Mutating a minibinder against ribosomal-protein-alanine N-acetyltransferase

The target is ribosomal-protein-alanine N-acetyltransferase from Alphaproteobacteria.

Target sequence: MSTLAPPVILPADDRHLDRMMAVMRASFDPGFGEAWTTMQMAGGLSLDGNFARRAVDPSDGSGERLLGFSLSRAVLDEAELLLVAVVPLARGLGIGRGLVDQALLDSRRRGCGRMFLEVRENNHAARQLYHGCGFFDIGRRINYYSGSDGARFAAITMQRHLID

Starting binder sequence: FNEYKKEISKGLFKKLYRALKKFLEKLREQTSDEEIILEGRRAFRRFDDQFFDFIDKMENMDEKEVEKLLEEFKEAMKEAAEEFLEKIERRQ

In silico complex, binder last:
């Protein structure tokens, strides 16, 4: 087990696309159709209103290997957390929390008063992470996600206020 | 990977961002009811889903097919946004 210095959370942009796609492919079960394609990710990274973060292992001097990333969208005074991905081998090390906390800080610095997200109802690990970051449930969309076996799942909408 | 399709995707995301911003501005002009605003956000989220499906389909299309489908998609976006705003206007 490697030394557990806190993850370094750095800005990400289109220069990191291939590395972010490697994390994407490692992080999402393809059976749910939640992973973005390279084309979708390239488009998402190109927007001025979008902001991304990458998590790097501080012991990796090259910075070439990502442990995770986030992608968020700010529109007017509202932000949306679009993606959070952490490679399986790095889960449980606080990386997801670090990415979400930084996205919240970035959103507040952009003048956003709240942040939204959607998460598949049976993604209990992610829901637990978001609750721990101060998000609360505000809504539900039925039959949004499809499993590869034909099972359907709701999407849970969560919100966090950024202005007290 | 195809640079033409990358540039089209970037342009579409910019148009989607502008459409979302304009939609939210118009919605806030029509109501301060947070439940209606959340309903509008969710309606736009369904539009996001269709947008991502369109981007995915483009990976297997030639340039002529992409441009044709792009124009159809842009028109569908406009119509859906107008229908929602008309619906909200009638509720007030």
């Amino acid at each position: 087990m490697s030394t557990l210095a806190p993850p370094v959370i750095l800005p990400a942009d289109d220069r990191h696309l291939d590395r972010m796609m490697a994390v994407m492919r490692a992080s999402f079960d393809p059976g749910f159709g939640e992973a973005w394609t390279t084309m979708q990710m390239a488009g998402g990274l190109s927007l001025d209103g979008n902001f991304a973060r990458r998590a790097v292992d501080p012991s990796d001097g090259s910075g070439e290997r990502l442990l995770g990333f986030s992608l968020s969208r700010a529109v007017l005074d509202e932000a949306e957390l679009l993606l959070v991905a952490v490679v399986p081998l790095a889960r449980g090390l606080g990386i997801g929390r670090g990415l979400v906390d930084q996205a919240l800080l970035d959103s507040r610095r952009r003048g956003c008063g709240r942040m939204f997200l959607e998460v598949r109802e049976n993604n209990h690990a992610a829901r637990q992470l978001y609750h721990g970051c101060g998000f609360f449930d505000i809504g539900r969309r039925i039959n949004y996600y499809s499993g590869s076996d034909g099972a359907r799942f709701a999407a849970i909408t969560m919100q966090r206020h950024l202005i007290d | 990977f195809n640079e033409y399709k990358k540039e089209i995707s970037k342009g579409l995301f910019k148009k989607l961002y502008r459409a979302l911003k304009k939609f939210l501005e118009k919605l806030r002009e029509q109501t301060s009811d947070e439940e209606i605003i959340l309903e509008g956000r969710r309606a736009f989220r369904r539009f996001d889903d269709q947008f991502f499906d369109f981007i995915d389909k483009m990976e297997n299309m030639d340039e002529k097919e992409v441009e044709k489908l792009l124009e159809e998609f842009k028109e569908a976006m406009k119509e859906a946004a107008e229908e929602f705003l008309e619906k909200i206007e009638r509720r007030q």

All structures and outcomes here are computed predictions, not laboratory measurements.

Is there any binding benefit from the binder mutation Asp48→Gln? Yes, a predicted one. On the binder's second helix, Asp48 forms a salt bridge with target Arg73. Glutamine makes a hydrogen bond instead, and binder Tyr17 also settles against that arginine, so a neutral polar partner appears sufficient. This variant becomes the incumbent, the design on which the next round builds.

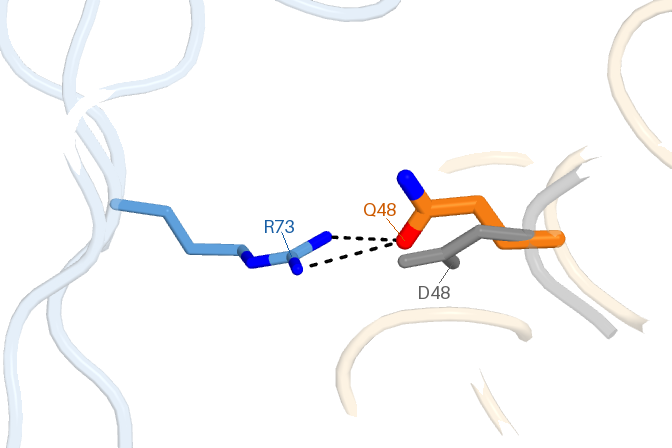
Asp48→Gln beside target Arg73, with the old side chain gray, the new one orange and target residues blue. These views use one predicted model apiece and draw its polar contacts as dashes; the text goes by what most predictions agree on, which may be fewer bonds.

How does Phe13→Tyr with Phe52→Ser compare with the incumbent? Its predicted affinity falls far short. Binder Phe13, on the first helix, lies against target Trp36, Gln40, Gly43, Gly44 and Leu47; tyrosine loses Trp36 and Gly44. Binder Ser52 keeps a backbone hydrogen bond to target Gln40 but gives up packing against it and Trp36. Either loss could be responsible.

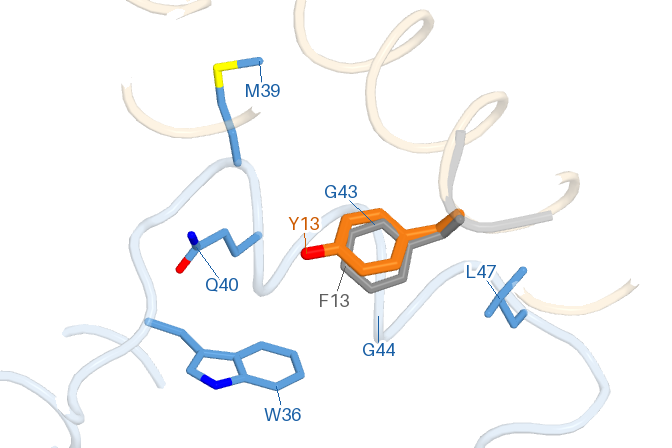
Phe13→Tyr among target Trp36, Gln40, Gly43, Gly44 and Leu47.

How do Gln48→Asn and Phe52→Tyr alter the interaction? They diminish it in the model. Asparagine, one carbon shorter, seems unable to reach target Arg73 for the hydrogen bond, while tyrosine keeps packing against target Trp36 but not Gln40. Neither mutation is kept.

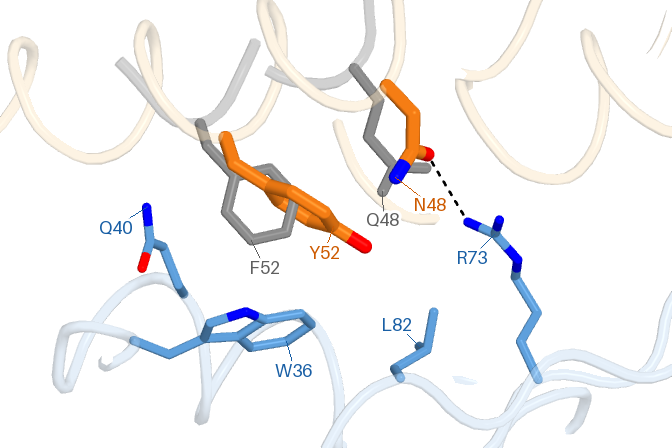
Gln48→Asn and Phe52→Tyr with target Trp36, Gln40, Arg73 and Leu82.

How does Glu25→Arg look for binding? Unremarkable, with predicted binding about unchanged. Glutamate rests against target Leu76, which arginine only grazes. That contact on the binder's first helix seems to matter little, and the incumbent stays.

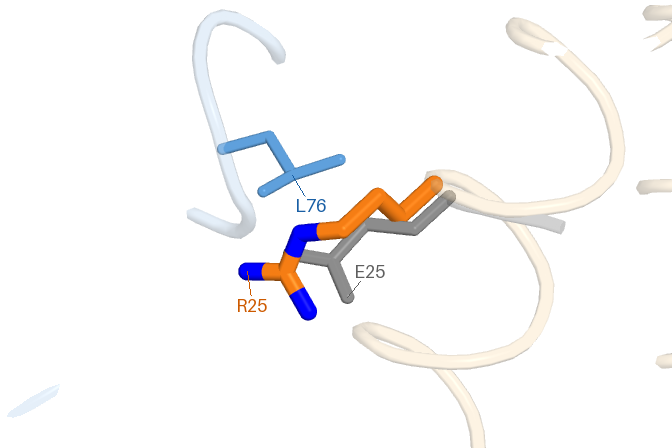
Glu25→Arg beside target Leu76.

Do Phe1→Met and Phe23→Met give better affinity than the incumbent has? Yes, better predicted affinity, and both are carried forward. At the binder's N-terminus, Phe1 has no consistent contact in the incumbent, whereas flexible methionine lies against target Thr38 and Met39. Binder position 23 makes no lasting contact either way. The new packing is a plausible cause, though neither mutation is tested alone.

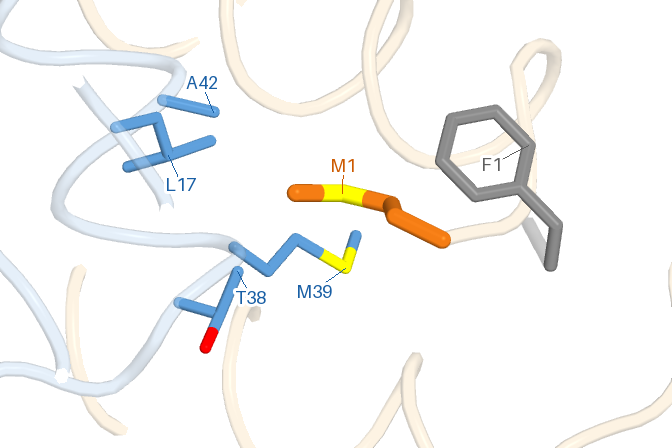
Phe1→Met near target Leu17, Thr38, Met39 and Ala42.

Does the variant with Lys5→Trp and Leu24→Asn retain less affinity than the incumbent? Yes, far less by prediction. Beforehand, binder Lys5 touches target Met39 and binder Leu24 covers target Val75. The variant cannot be placed reliably, so its contacts are unknown. Added bulk near one end of the first helix, or lost hydrophobicity near the other, might be the cause.

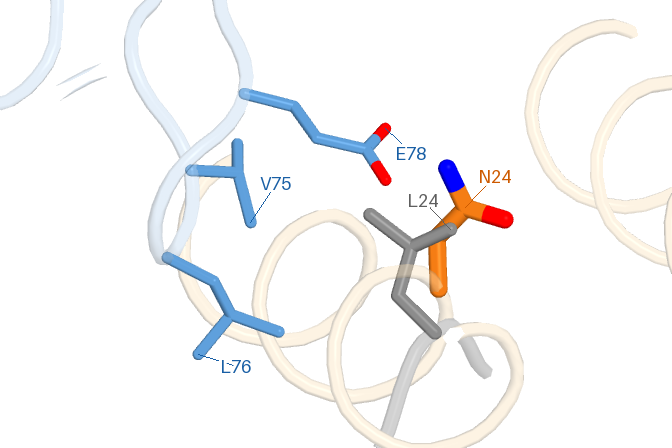
Leu24→Asn, laid onto the earlier design's pose, with target Val75, Leu76 and Glu78.

Is there any benefit from Lys21→Asn, Arg45→Thr and Phe52→Gly? None; they are a large predicted liability. The original side chains respectively pack against target Val75 and Leu76, form salt bridges with Glu80 and Glu118, and cover Trp36 and Gln40. No trustworthy bound arrangement emerges once all three shrink, and glycine may also loosen the helix, so blame cannot be assigned.

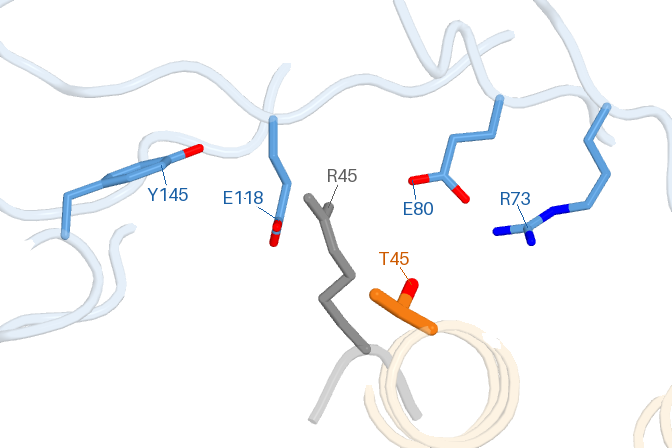
Arg45→Thr with target Arg73, Glu80, Glu118 and Tyr145.

How does Glu34→Ala compare with the incumbent? It matches closely in predicted affinity and is not adopted. Alanine removes the second helix's salt bridge to target Arg114, but binder Arg28 also ceases to sit near that like charge. The two effects may offset each other.

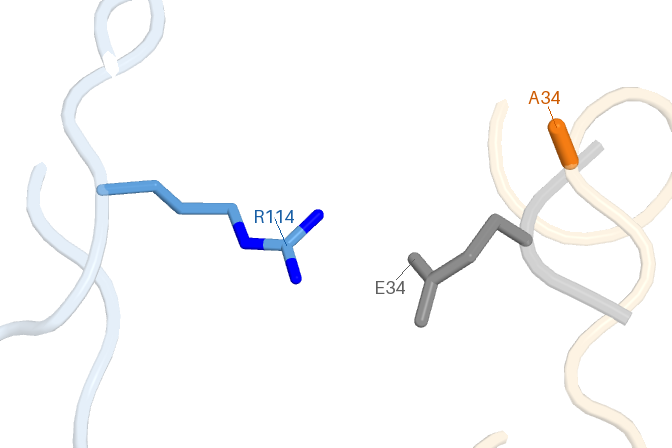
Glu34→Ala beside target Arg114.

What do Leu20→Val and Ile55→Arg do to the interaction? They greatly diminish it in the model. In the incumbent, binder Leu20 meets target Arg73 and Val75, and binder Ile55 meets target Met39 and Gln40. The variant's placement is too uncertain to interpret, though shortening one hydrophobic side chain and replacing another with a charge could disturb both patches.

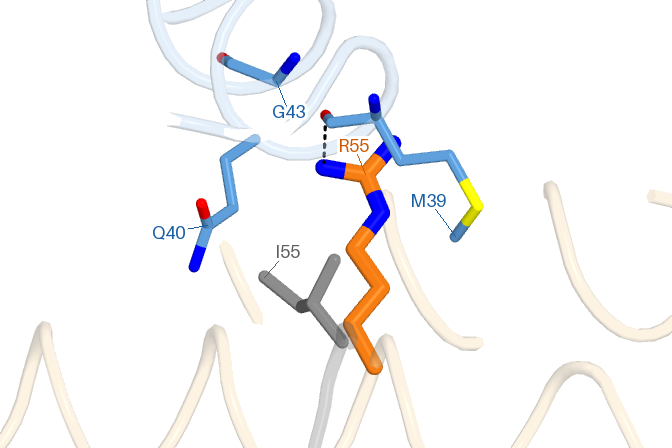
Ile55→Arg with target Met39, Gln40 and Gly43.

How does Phe13→Lys look for binding? Poor; predicted binding deteriorates sharply. Lysine still touches target Gly43 and Leu47 and hydrogen-bonds to Ser46, but abandons Trp36, Gln40 and Gly44. The binder shifts, and its Met1, Lys5 and Lys6 lose contacts. A flat, nonpolar ring probably fits over the target's glycines in a way that a charged chain cannot.

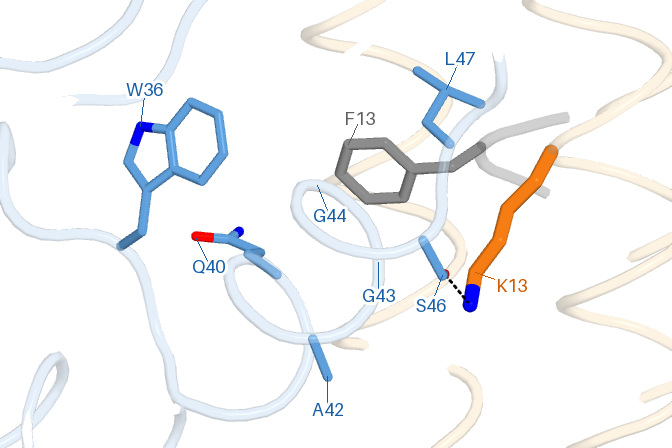
Phe13→Lys among target Trp36, Gln40, Gly43, Gly44, Ser46 and Leu47.

Do Ile37→Lys and Phe47→Met give better affinity than the incumbent has? Yes, computed affinity improves, making this the new incumbent. Neither original residue, both on the second helix, holds a steady target contact, nor does the methionine. Binder Lys37 and Arg41 now lie near the like charge of target Arg114, while binder Arg28 no longer does, and binder Phe44 replaces Tyr17 against target Arg73. These mixed changes do not clearly explain the gain.

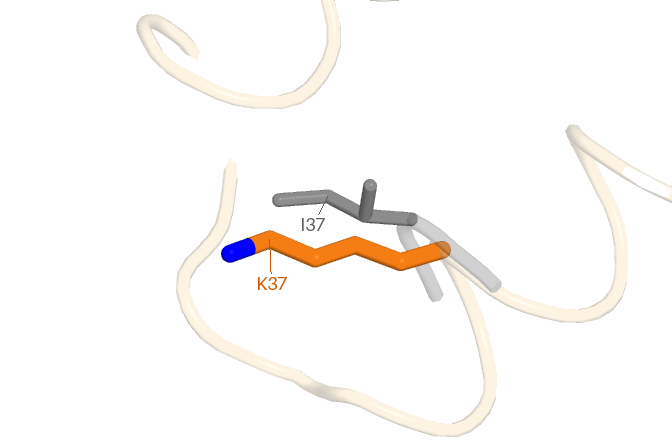
Ile37→Lys, with no target residue close enough to draw.

Does the variant with Leu24→Gln and Asp49→Tyr retain less affinity? Yes, it is predicted to retain far less. Glutamine stays against target Val75 and hydrogen-bonds to its backbone, but loses leucine's packing with Glu78. Tyrosine hydrogen-bonds to target Tyr144, which aspartate only brushes. The added bonds may not repay the cost of burying polar groups, although this round cannot separate the mutations.

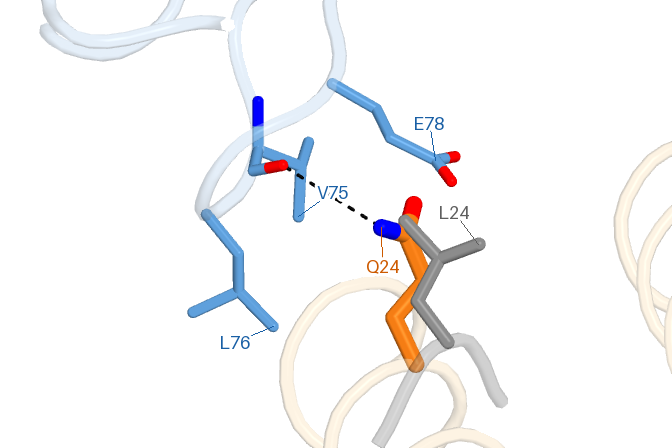
Leu24→Gln with target Val75, Leu76 and Glu78.

Does Glu59→Pro bring any binding benefit? None; it is a severe predicted liability. Glutamate leans on target Met39, which proline scarcely reaches. Proline also lacks the backbone hydrogen used in helical bonding, so it may distort this end of the binder's second helix.

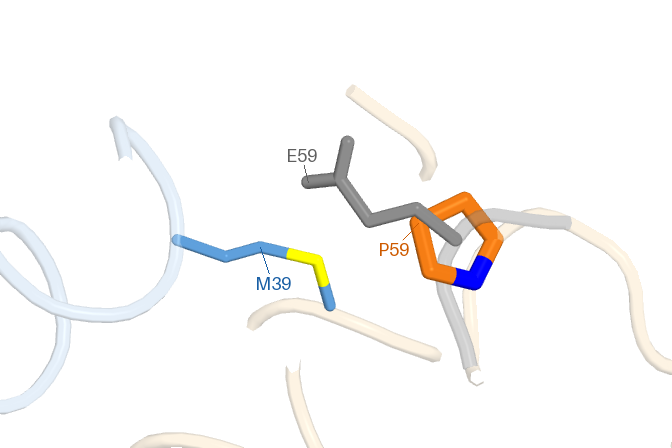
Glu59→Pro beside target Met39.

How does Phe52→Gln measure up to the incumbent? Their predicted affinities are about equal, so the incumbent stays. Glutamine preserves the packing against target Trp36 and Gln40 and the backbone hydrogen bond to Gln40. An aromatic ring therefore seems unnecessary here.

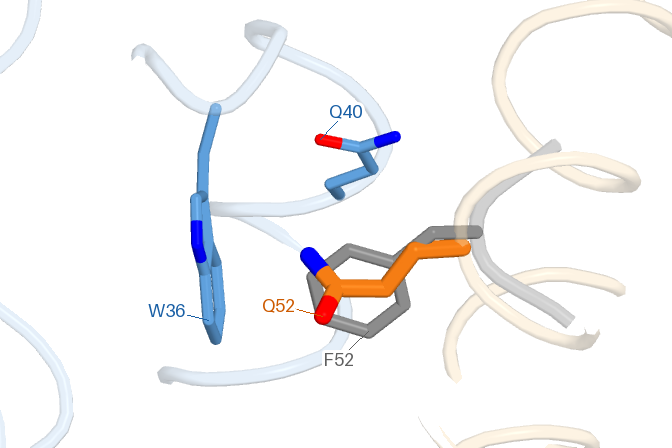
Phe52→Gln with target Trp36 and Gln40.

How do Arg42→Gln, Asp49→Lys and Phe52→Asn alter the interaction? They enhance it in the model, and all three are kept. Binder Gln42 loses a hydrogen bond to target Arg140's backbone but stays against Arg141, perhaps easing repulsion between arginines. Binder Lys49 loses a faint contact with target Tyr144, and binder Asn52 holds target Gln40 but releases Trp36. Binder Leu24, Leu38 and Arg45 gain packing against target Leu76, Gly139 and Glu80 respectively, so the benefit may be distributed.

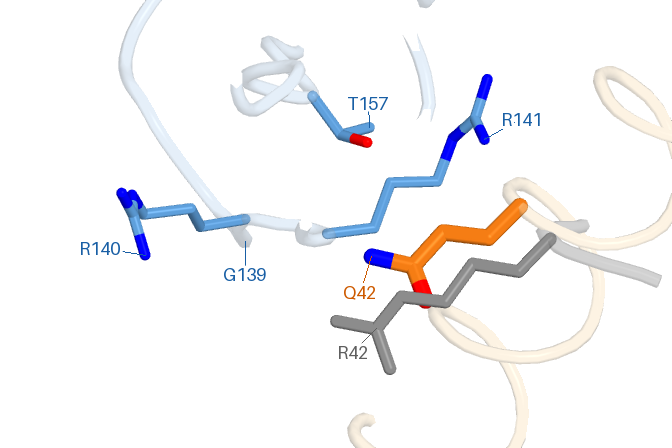
Arg42→Gln with target Gly139, Arg140, Arg141 and Thr157.

How does Arg45→Asn look for binding? Poor, with a large predicted decline. Arginine forms a salt bridge with target Glu80 and a hydrogen bond to the backbone of Leu81. Asparagine loses both, though it hydrogen-bonds to target Glu80 and Glu118. This acidic site appears to need a long, positively charged side chain, and the arginine stays.

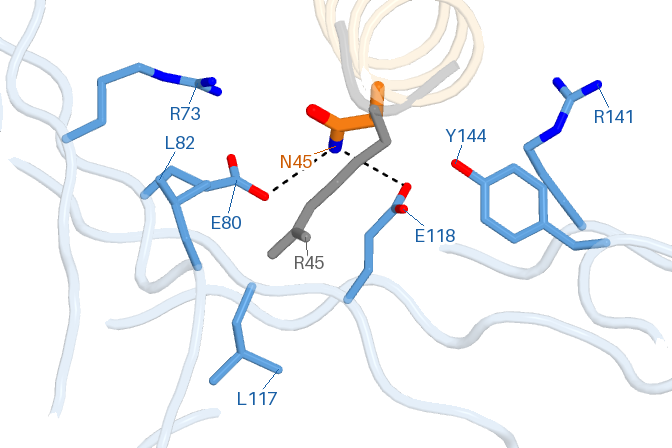
Arg45→Asn with target Arg73, Glu80, Glu118 and Arg141.

The best design overall carries Phe1→Met, Phe23→Met, Ile37→Lys, Arg42→Gln, Phe47→Met, Asp48→Gln, Asp49→Lys and Phe52→Asn, and is predicted to bind far better than the starting binder.

Final binder sequence: MNEYKKEISKGLFKKLYRALKKMLEKLREQTSDEEIKLEGRQAFRRMQKQFNDFIDKMENMDEKEVEKLLEEFKEAMKEAAEEFLEKIERRQ

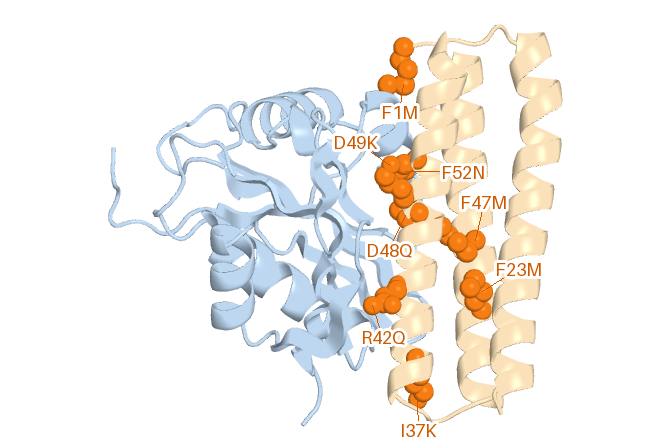
The final complex, with the target pale blue, the binder pale orange and side chains that differ from the start as orange spheres.

The predictions favor a binder that combines nonpolar packing with well-placed positive charge. Single mutations support phenylalanine at binder position 13, over target Trp36, Gly43 and Gly44; arginine at 45, facing target Glu80 and Glu118; and glutamine at 48, reaching target Arg73. Combined mutations suggest, less firmly, methionine at binder position 1, hydrophobic side chains at 20, 24 and 55, and a neutral residue at 42. Binder Arg28 and Arg41 pair with the target's acidic Asp77, Glu78 and Glu80, but neither is tested by mutation.

The predictions tolerate arginine at binder position 25, alanine at 34 and glutamine at 52. They disfavor lysine at 13, a short neutral residue at 45, proline at 59 and possibly polar residues at 24. Against this target, they warn against trading close packing or a central salt bridge for extra hydrogen bonds at positions 13 and 45.